# Substitutions in a nanobody designed against holo-[acyl-carrier-protein] synthase

The target is holo-[acyl-carrier-protein] synthase from Pseudomonadota.

Target sequence: MIVGTGIDIVEIGRIESSLNRHGARFAEKILAESELEELRLCSERIQNHFIAKRFAAKEAAAKALGSGFSGGITMRQIVVVHIESGKPELKFSGAAAELCAKLNIINSHLSISDERSYAVASVILESK

Starting nanobody, numbered sequentially along the chain: QVQLVESGGGLVQVGGSLRLSCVVSGSLSDSDVIGWYRQAPGKRREMVADILGDGLPYYAGSVKGRFTISRDNAKKTSYLQMNNVKPEDTGVYYCRLYSSYFYWGQGTQVTVSS

Backbone model:
């Protein structure tokens, strides 16, 4: 049963501006430790796209949960991981995981796409 | 599904040249980034170069001026031209497709001998 959907589109230039203004603190607010390790493997220019894709994915997930980033839910608690096939998936921790349990969420589905100037992500959440 | 197959590795003498290829099977978008990484024995994997869909390259400082990355979108292939190789260039070279999906190839060994 589908219990939530979310979509978000992010202008990559806005991510670049935020990185220039706030530096590493901006990325650390968005990315979990595992994602920060992946960011380190990216060239400097690719980092904007990497962060934008993660930002869009986490915003879309928060919309699908219906919570946004309220009640102790942060972007670092909504982690993008990749399974063996290379496909991106979501993993929840902390307050975000607690909300998933409360909503009986058993599956999440993530799709991410980007172009030169934009990243977009879509999330579907399923319950029992 | 997408697969990445690296080739062209082998033994090369110091100061010599070698050309690596990475063939992408499956979908390759103009917005996808192709990267080359390497891992020396006992060290962490590090970025060597990457290239945008429009052909704009980026290089790690350690290889800038010696290596050239290119891509042929019609052939879904990236090339890494390694010139004036040094002993520290020894390692396994990996291709990576940076898109919505993360893929690594199995790698190709480059060994620089004196």
């Amino acid at each position: 049963m589908i219990v939530g959907t979310g979509i978000d589109i992010v202008e990559i230039g806005r991510i670049e501006s935020s990185l220039n203004r706030h530096g590493a603190r901006f990325a650390e607010k968005i990315l979990a430790e595992s994602e920060l390790e992946e960011l380190r493997l990216c060239s400097e220019r690719i980092q904007n796209h990497f962060i934008a894709k993660r930002f869009a994915a986490k915003e879309a997930a928060a919309k699908a949960l219906g919570s946004g980033f309220s009640g102790g839910i942060t972007m670092r608690q909504i982690v993008v991981v990749h399974i063996e096939s290379g496909k991106p998936e979501l993993k929840f921790s902390g307050a975000a995981a607690e909300l998933c349990a409360k909503l009986n969420i058993i599956n999440s589905h993530l799709s991410i796409s980007d172009e030169r100037s934009y990243a977009v992500a879509s999330v579907i959440l399923e319950s029992k | 599904q997408v697969q990445l197959v690296e080739s062209g590795g082998g033994l090369v003498q110091v100061g010599g040249s070698l050309r690596l290829s990475c063939v992408v099977s499956g979908s390759l978008s103009d917005s996808d980034v192709i990267g080359w990484y390497r891992q020396a024995p006992g060290k962490r994997r590090e970025m060597v170069a990457d290239i945008l869909g429009d052909g704009l390259p980026y290089y790690a400082g350690s290889v800038k001026g010696r290596f050239t990355i290119s891509r042929d979108n019609a052939k879904k292939t990236s090339y890494l031209q390694m010139n004036n190789v040094k002993p520290e260039d020894t390692g396994v070279y990996y291709c990576r497709l940076y898109s919505s999906y993360f893929y690594w190839g199995q790698g190709t060994q480059v060994t620089v001998s004196s």

All structures and binding outcomes described here are computed predictions, not measurements.

1. The first variant, Y98F+Y101G, alters two CDR3 tyrosines: Y98 lies against target C42 and I46, and Y101 against target G86, K87 and P88. Predicted affinity falls, and the starting design remains the incumbent. The variant cannot be placed reliably on the target. Losing the whole ring at 101 seems a greater disturbance than losing a hydroxyl at 98, but the two effects cannot be separated.

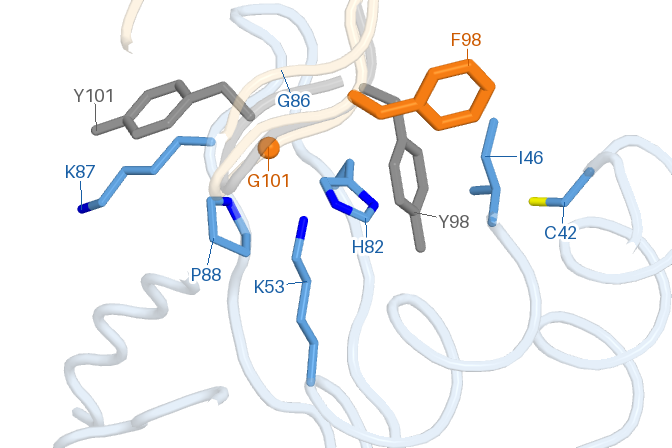
Y98F+Y101G near target C42, I46 and G86 to P88, with old side chains gray, new ones orange and target residues blue. These views use one predicted model apiece and draw its polar contacts as dashes; a bond that most other predictions lack is treated as absent in the text.

2. Y58R replaces a CDR2 tyrosine that rests on S43 and R45 in a target loop. The variant is a far poorer predicted binder and is dropped. Its binding mode is uncertain, so no contacts account for the loss. An arginine may fit badly where the ring lay, although charge need not be the cause.

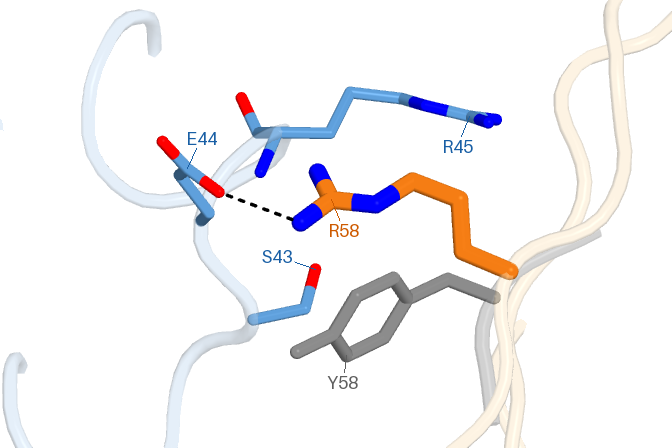
Y58R with target S43, E44 and R45.

3. In CDR3, R96L replaces the arginine that forms a salt bridge with E38 on a target helix. It underperforms the incumbent in silico, with no dependable model of the complex. Leucine cannot pair with a carboxylate, so loss of the bridge is the likely cost.

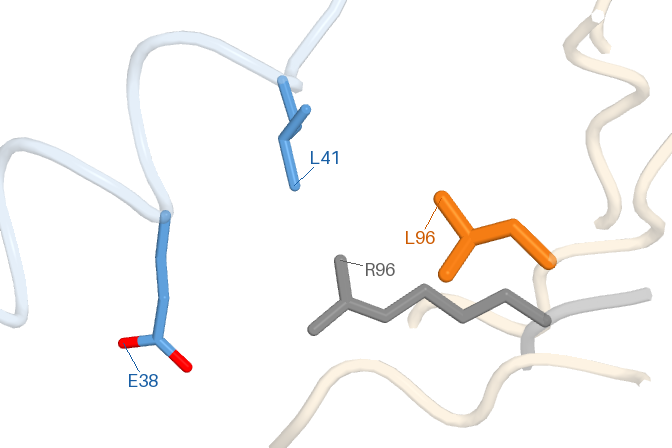
R96L beside target E38 and L41.

4. D50T+S100Y spans two loops. In CDR2, D50 hydrogen-bonds to target S43, holds target R45 through a salt bridge and a backbone hydrogen bond, and contacts target I46. In CDR3, S100 hydrogen-bonds to the backbone of target I112. Predicted affinity falls sharply, and the orientation on the target becomes unclear. Threonine cannot preserve the salt bridge and tyrosine may crowd the target strand, so either substitution could be responsible.

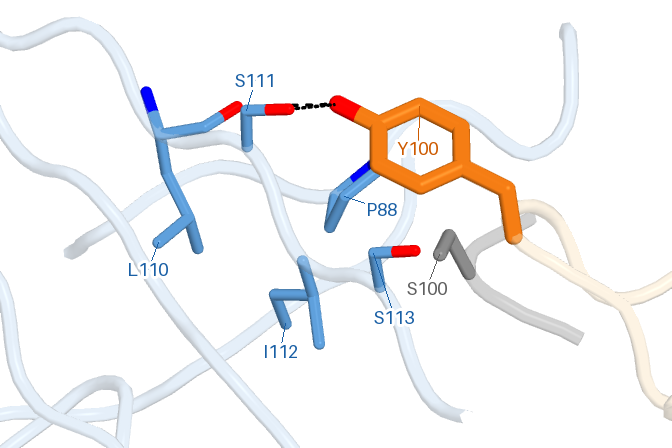
S100Y near target P88 and L110 to S113.

5. D50Y changes only the aspartate that engages target S43, R45 and I46. The result is markedly inferior by the score and yields no trustworthy complex. A large neutral ring presumably cannot replace a compact carboxylate that both accepts hydrogen bonds and offsets the charge of target R45.

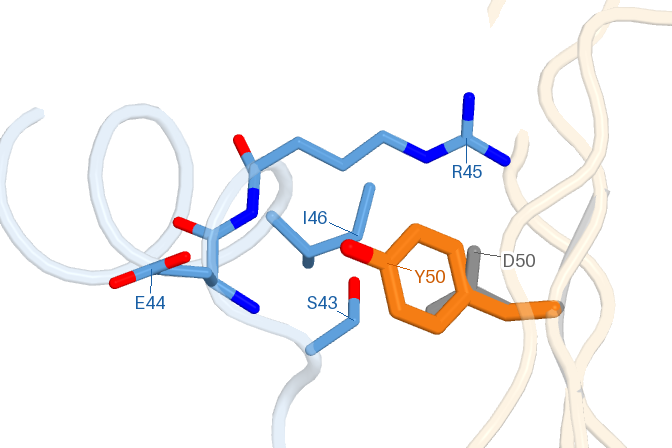
D50Y, laid onto the earlier design's pose, with target S43 to I46.

6. Y58K returns to the tyrosine lying on target S43 and R45. Predicted affinity is essentially unchanged, and the incumbent stands. K58 still contacts target R45, though no longer S43, perhaps using its flexible methylene chain in place of the ring. Positive charge alone therefore cannot explain the arginine result, and the contacts leave the difference unresolved.

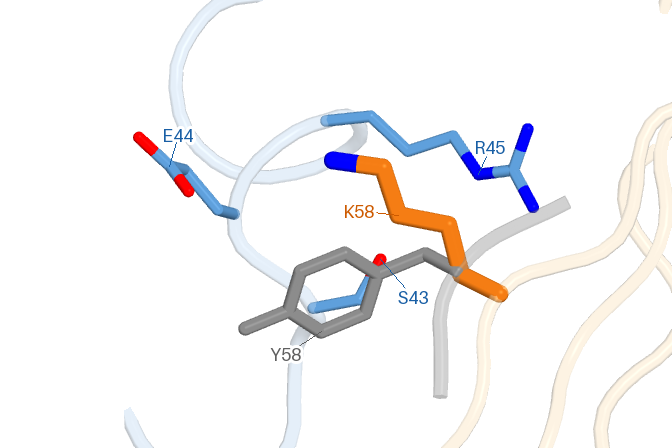
Y58K alongside target S43, E44 and R45.

7. P57S+Y103P alters a CDR2 proline that only grazes target R45 and a CDR3 tyrosine that covers target S85 and G86. The pair is expected to reduce affinity, and its placement is uncertain. Removing one proline and introducing another could reshape either loop, and the ring at 103 is also lost, so the cause cannot be assigned.

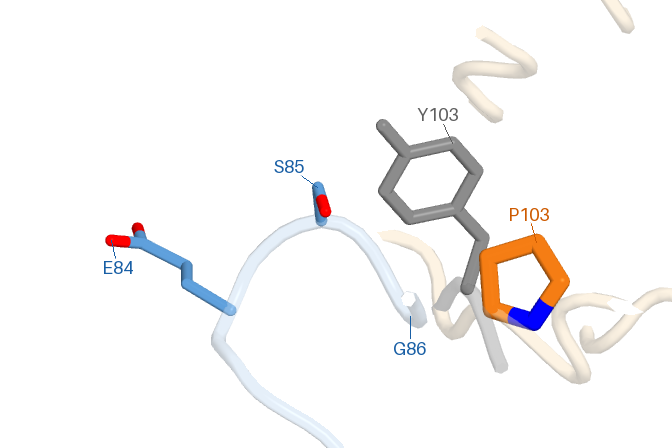
Y103P next to target E84, S85 and G86.

8. D50I+Y58N replaces two residues that meet target S43 and R45, with D50 also reaching target I46. It underperforms badly in silico, without a credible docked structure. Every variant lacking D50 has fared very poorly, which suggests that losing the carboxylate is sufficient and leaves the effect of N58 unknown.

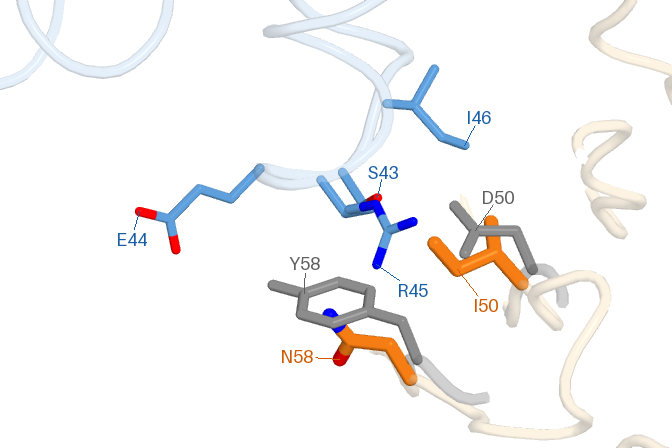
D50I+Y58N with the target segment S43 to I46.

9. L52P exchanges a CDR2 leucine that leans on target R45. The variant is comparable by the score and is not retained. Proline maintains the contact, while the backbone hydrogen bond between binder D50 and target R45 disappears. The leucine side chain appears to be dispensable.

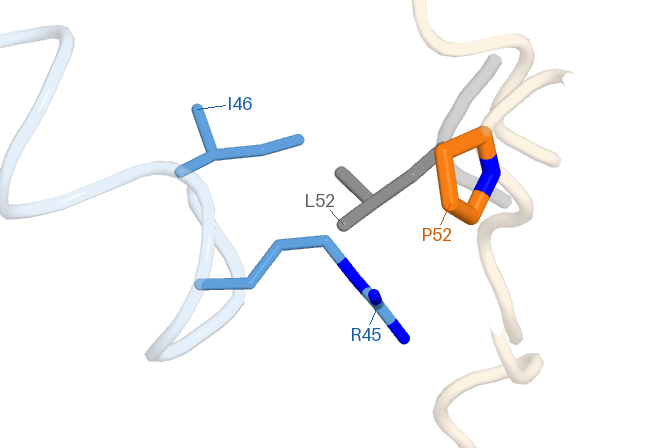
L52P near target R45 and I46.

10. I51L moves a methyl branch in a CDR2 residue that has only marginal contact with target R45. Predicted affinity falls, and the bound arrangement is poorly defined. So faint a contact does not explain this. Isoleucine may instead support the nanobody's own packing next to D50.

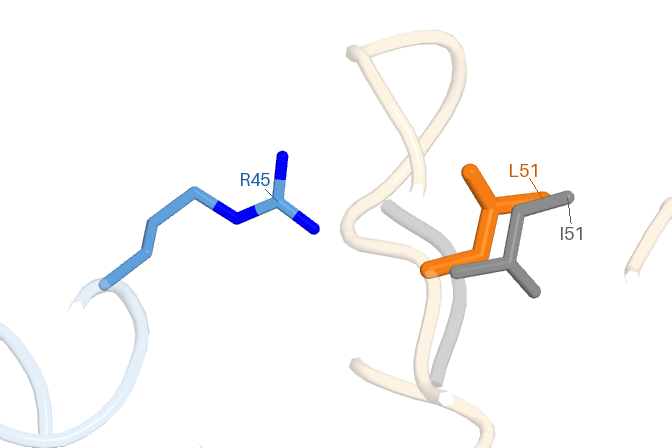
I51L and target R45.

11. L56R+S100D changes CDR2 L56, which makes a backbone hydrogen bond with target R45, and CDR3 S100, which bonds to the backbone of target I112. The variant is a better predicted binder and becomes the incumbent. R56 preserves the backbone bond, but D100 merely brushes target P88 and I112, and binder S99 loses its backbone hydrogen bond with target K53. These contacts do not explain the gain. An acid may suit the neighbourhood of target K53, but neither substitution can be credited alone.

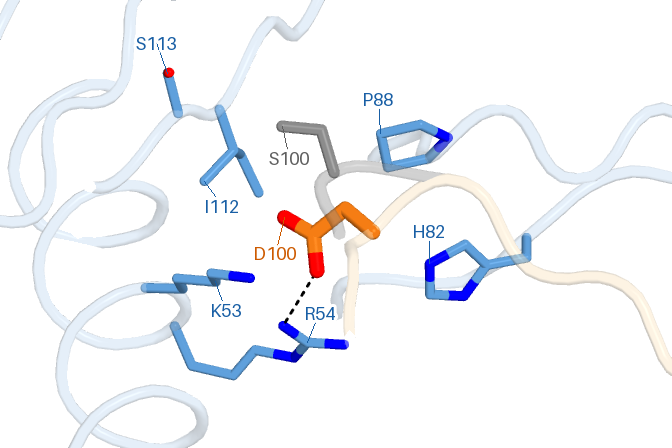
S100D among target K53, R54, P88, I112 and S113.

12. On this new background, L52D places an acid where leucine contacts target R45. Predicted affinity holds level, so L52 stays. D52 keeps the contact and adds a salt bridge to that arginine, and the bond from binder S99 to target K53 returns. Because binder D50 already pairs with target R45, a further carboxylate may barely repay the cost of shedding its water.

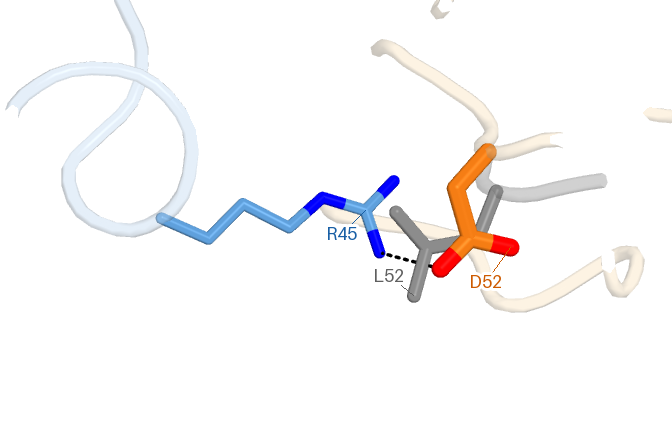
L52D beside target R45.

13. Y98W enlarges the CDR3 aromatic that sits on target C42 and I46. It outperforms the incumbent in silico and takes its place. W98 retains those contacts and also reaches target F50, while the binder's framework R45 gains a backbone hydrogen bond with target R40. The broader indole probably covers this hydrophobic patch more completely.

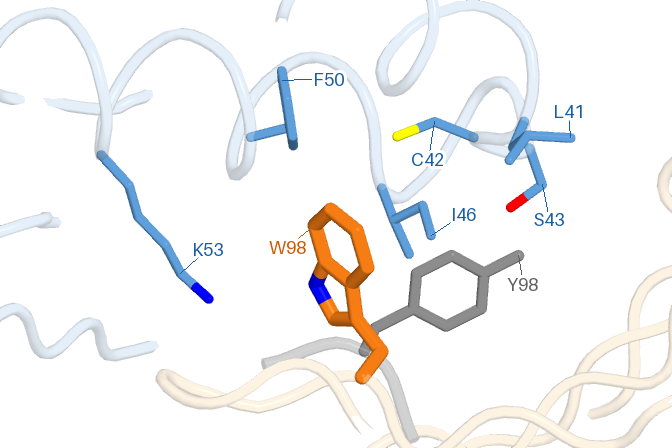
Y98W with target C42, I46, F50 and K53.

14. F102S alters a CDR3 residue that contacts target E38, F50 and H82 and shares a main-chain hydrogen bond with target G86. Predicted affinity rises, and the substitution is carried forward. S102 keeps the H82 contact and the G86 bond but gives up E38 and F50, and binder Y37 loses its hydrogen bond to the backbone of target L41. The contacts alone do not account for the improvement. With binder W98 now reaching target F50, the phenyl ring may be redundant or crowded.

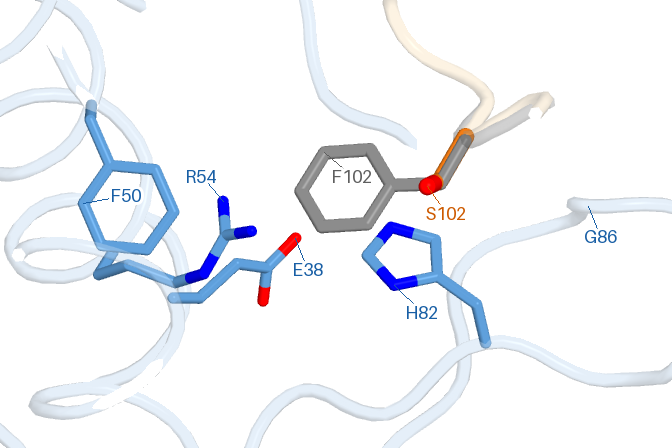
F102S near target E38, F50, H82 and G86.

15. L52G removes the CDR2 side chain that lies against target R45. The variant is superior by the score and becomes the incumbent. G52 scarcely reaches the arginine, but binder D100 settles against target I112 and binder S99 regains its bond to target K53. That bond also returned with L52D, without benefit, so it is unlikely to be the whole explanation. Glycine may allow the loop an adjustment that leucine, proline and aspartate do not.

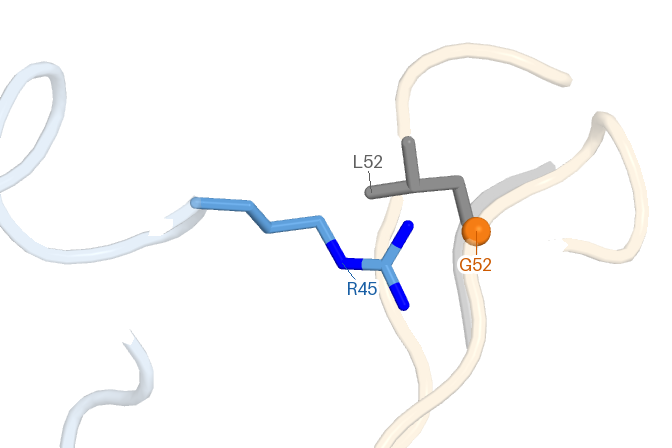
L52G with target R45.

16. Y101K replaces the CDR3 ring that spans target G86, K87 and P88. It is expected to reduce affinity greatly and is discarded. K101 contacts target H82 and G86 instead, and the interface shifts. Binder R96 loses its salt bridge to target E38, D50 leaves target I46, and S99 releases target K53. Hydrogen bonds from binder Y37 and R96 to the backbone of target L41, and a salt bridge from binder D100 to target K53, do not compensate. The ring probably holds CDR3 in register, consistent with the earlier loss for Y98F+Y101G.

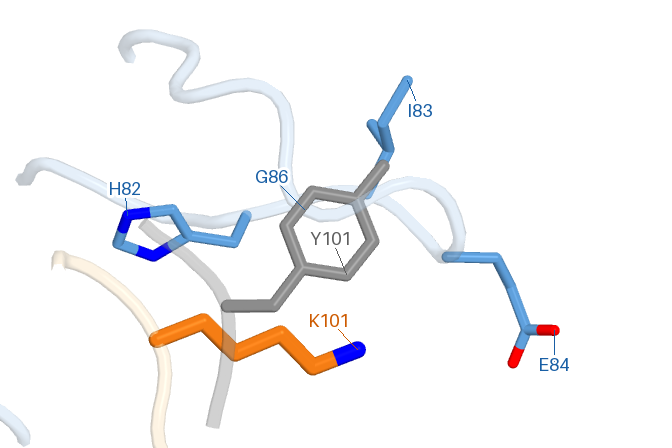
Y101K, with the old binder laid onto the new pose, near target H82, I83, E84 and G86.

17. D100K reverses the charge of a CDR3 residue that contacts target I112 and S113 and lies close to the similarly charged target D114. The variant is a poorer predicted binder, and D100 is retained. K100 finds no stable partner, not even D114. Binder M47 gains contact with target S43, but binder D50, S99 and S102 lose their interactions with target I46, K53 and H82, respectively. Lysine may be too long for this site or be repelled by target K53.

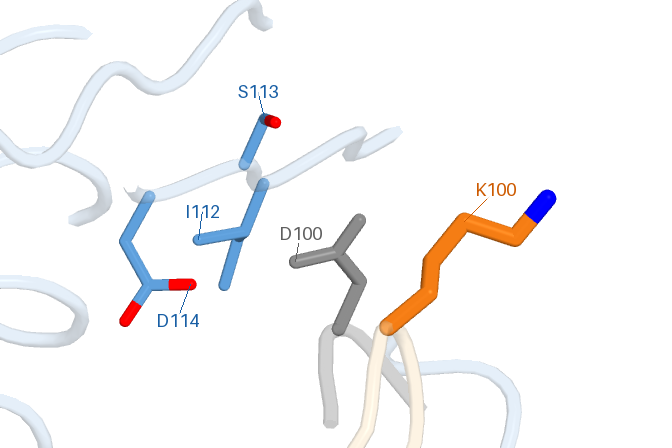
D100K beside target I112, S113 and D114.

The best design is variant 15, which carries L52G+L56R+Y98W+S100D+F102S. It is a far better predicted binder than the starting nanobody, and its interface is modelled with confidence.

Final sequence: QVQLVESGGGLVQVGGSLRLSCVVSGSLSDSDVIGWYRQAPGKRREMVADIGGDGRPYYAGSVKGRFTISRDNAKKTSYLQMNNVKPEDTGVYYCRLWSDYSYWGQGTQVTVSS

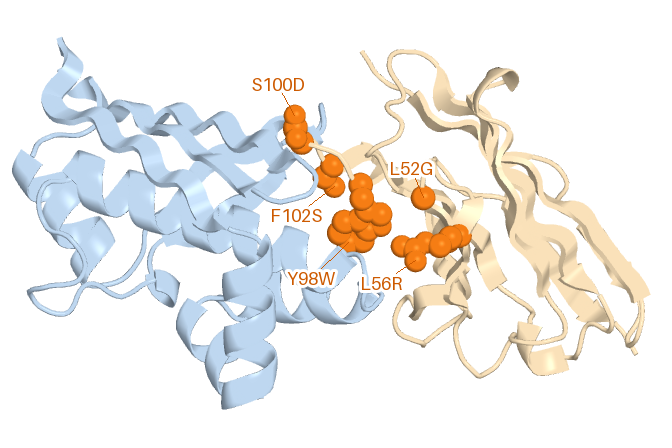
The final complex, with the target pale blue, the binder pale orange and side chains that differ from the start shown as orange spheres.

Against this target, the predictions favor an aspartate at binder position 50 to engage target S43 and R45, and an arginine at 96 to pair with target E38. They favor tryptophan at 98, over target C42, I46 and F50, and tyrosine at 101, across target G86 to P88. The framework supports these contacts in the model, with binder Y37, M47 and W104 around target L41 and binder R44 bridging to target E37.

Elsewhere, small residues are preferred: glycine at binder position 52, serine at 102 once W98 is present, and aspartate over lysine at 100. Binder R56 bonds through its backbone, and its side chain has no separately established benefit. Position 58 accommodates tyrosine or lysine. The predictions argue against replacing binder D50 or R96, and against leucine at 51, arginine at 58 and lysine at 100 or 101. An additional salt bridge to target R45 brings no predicted advantage.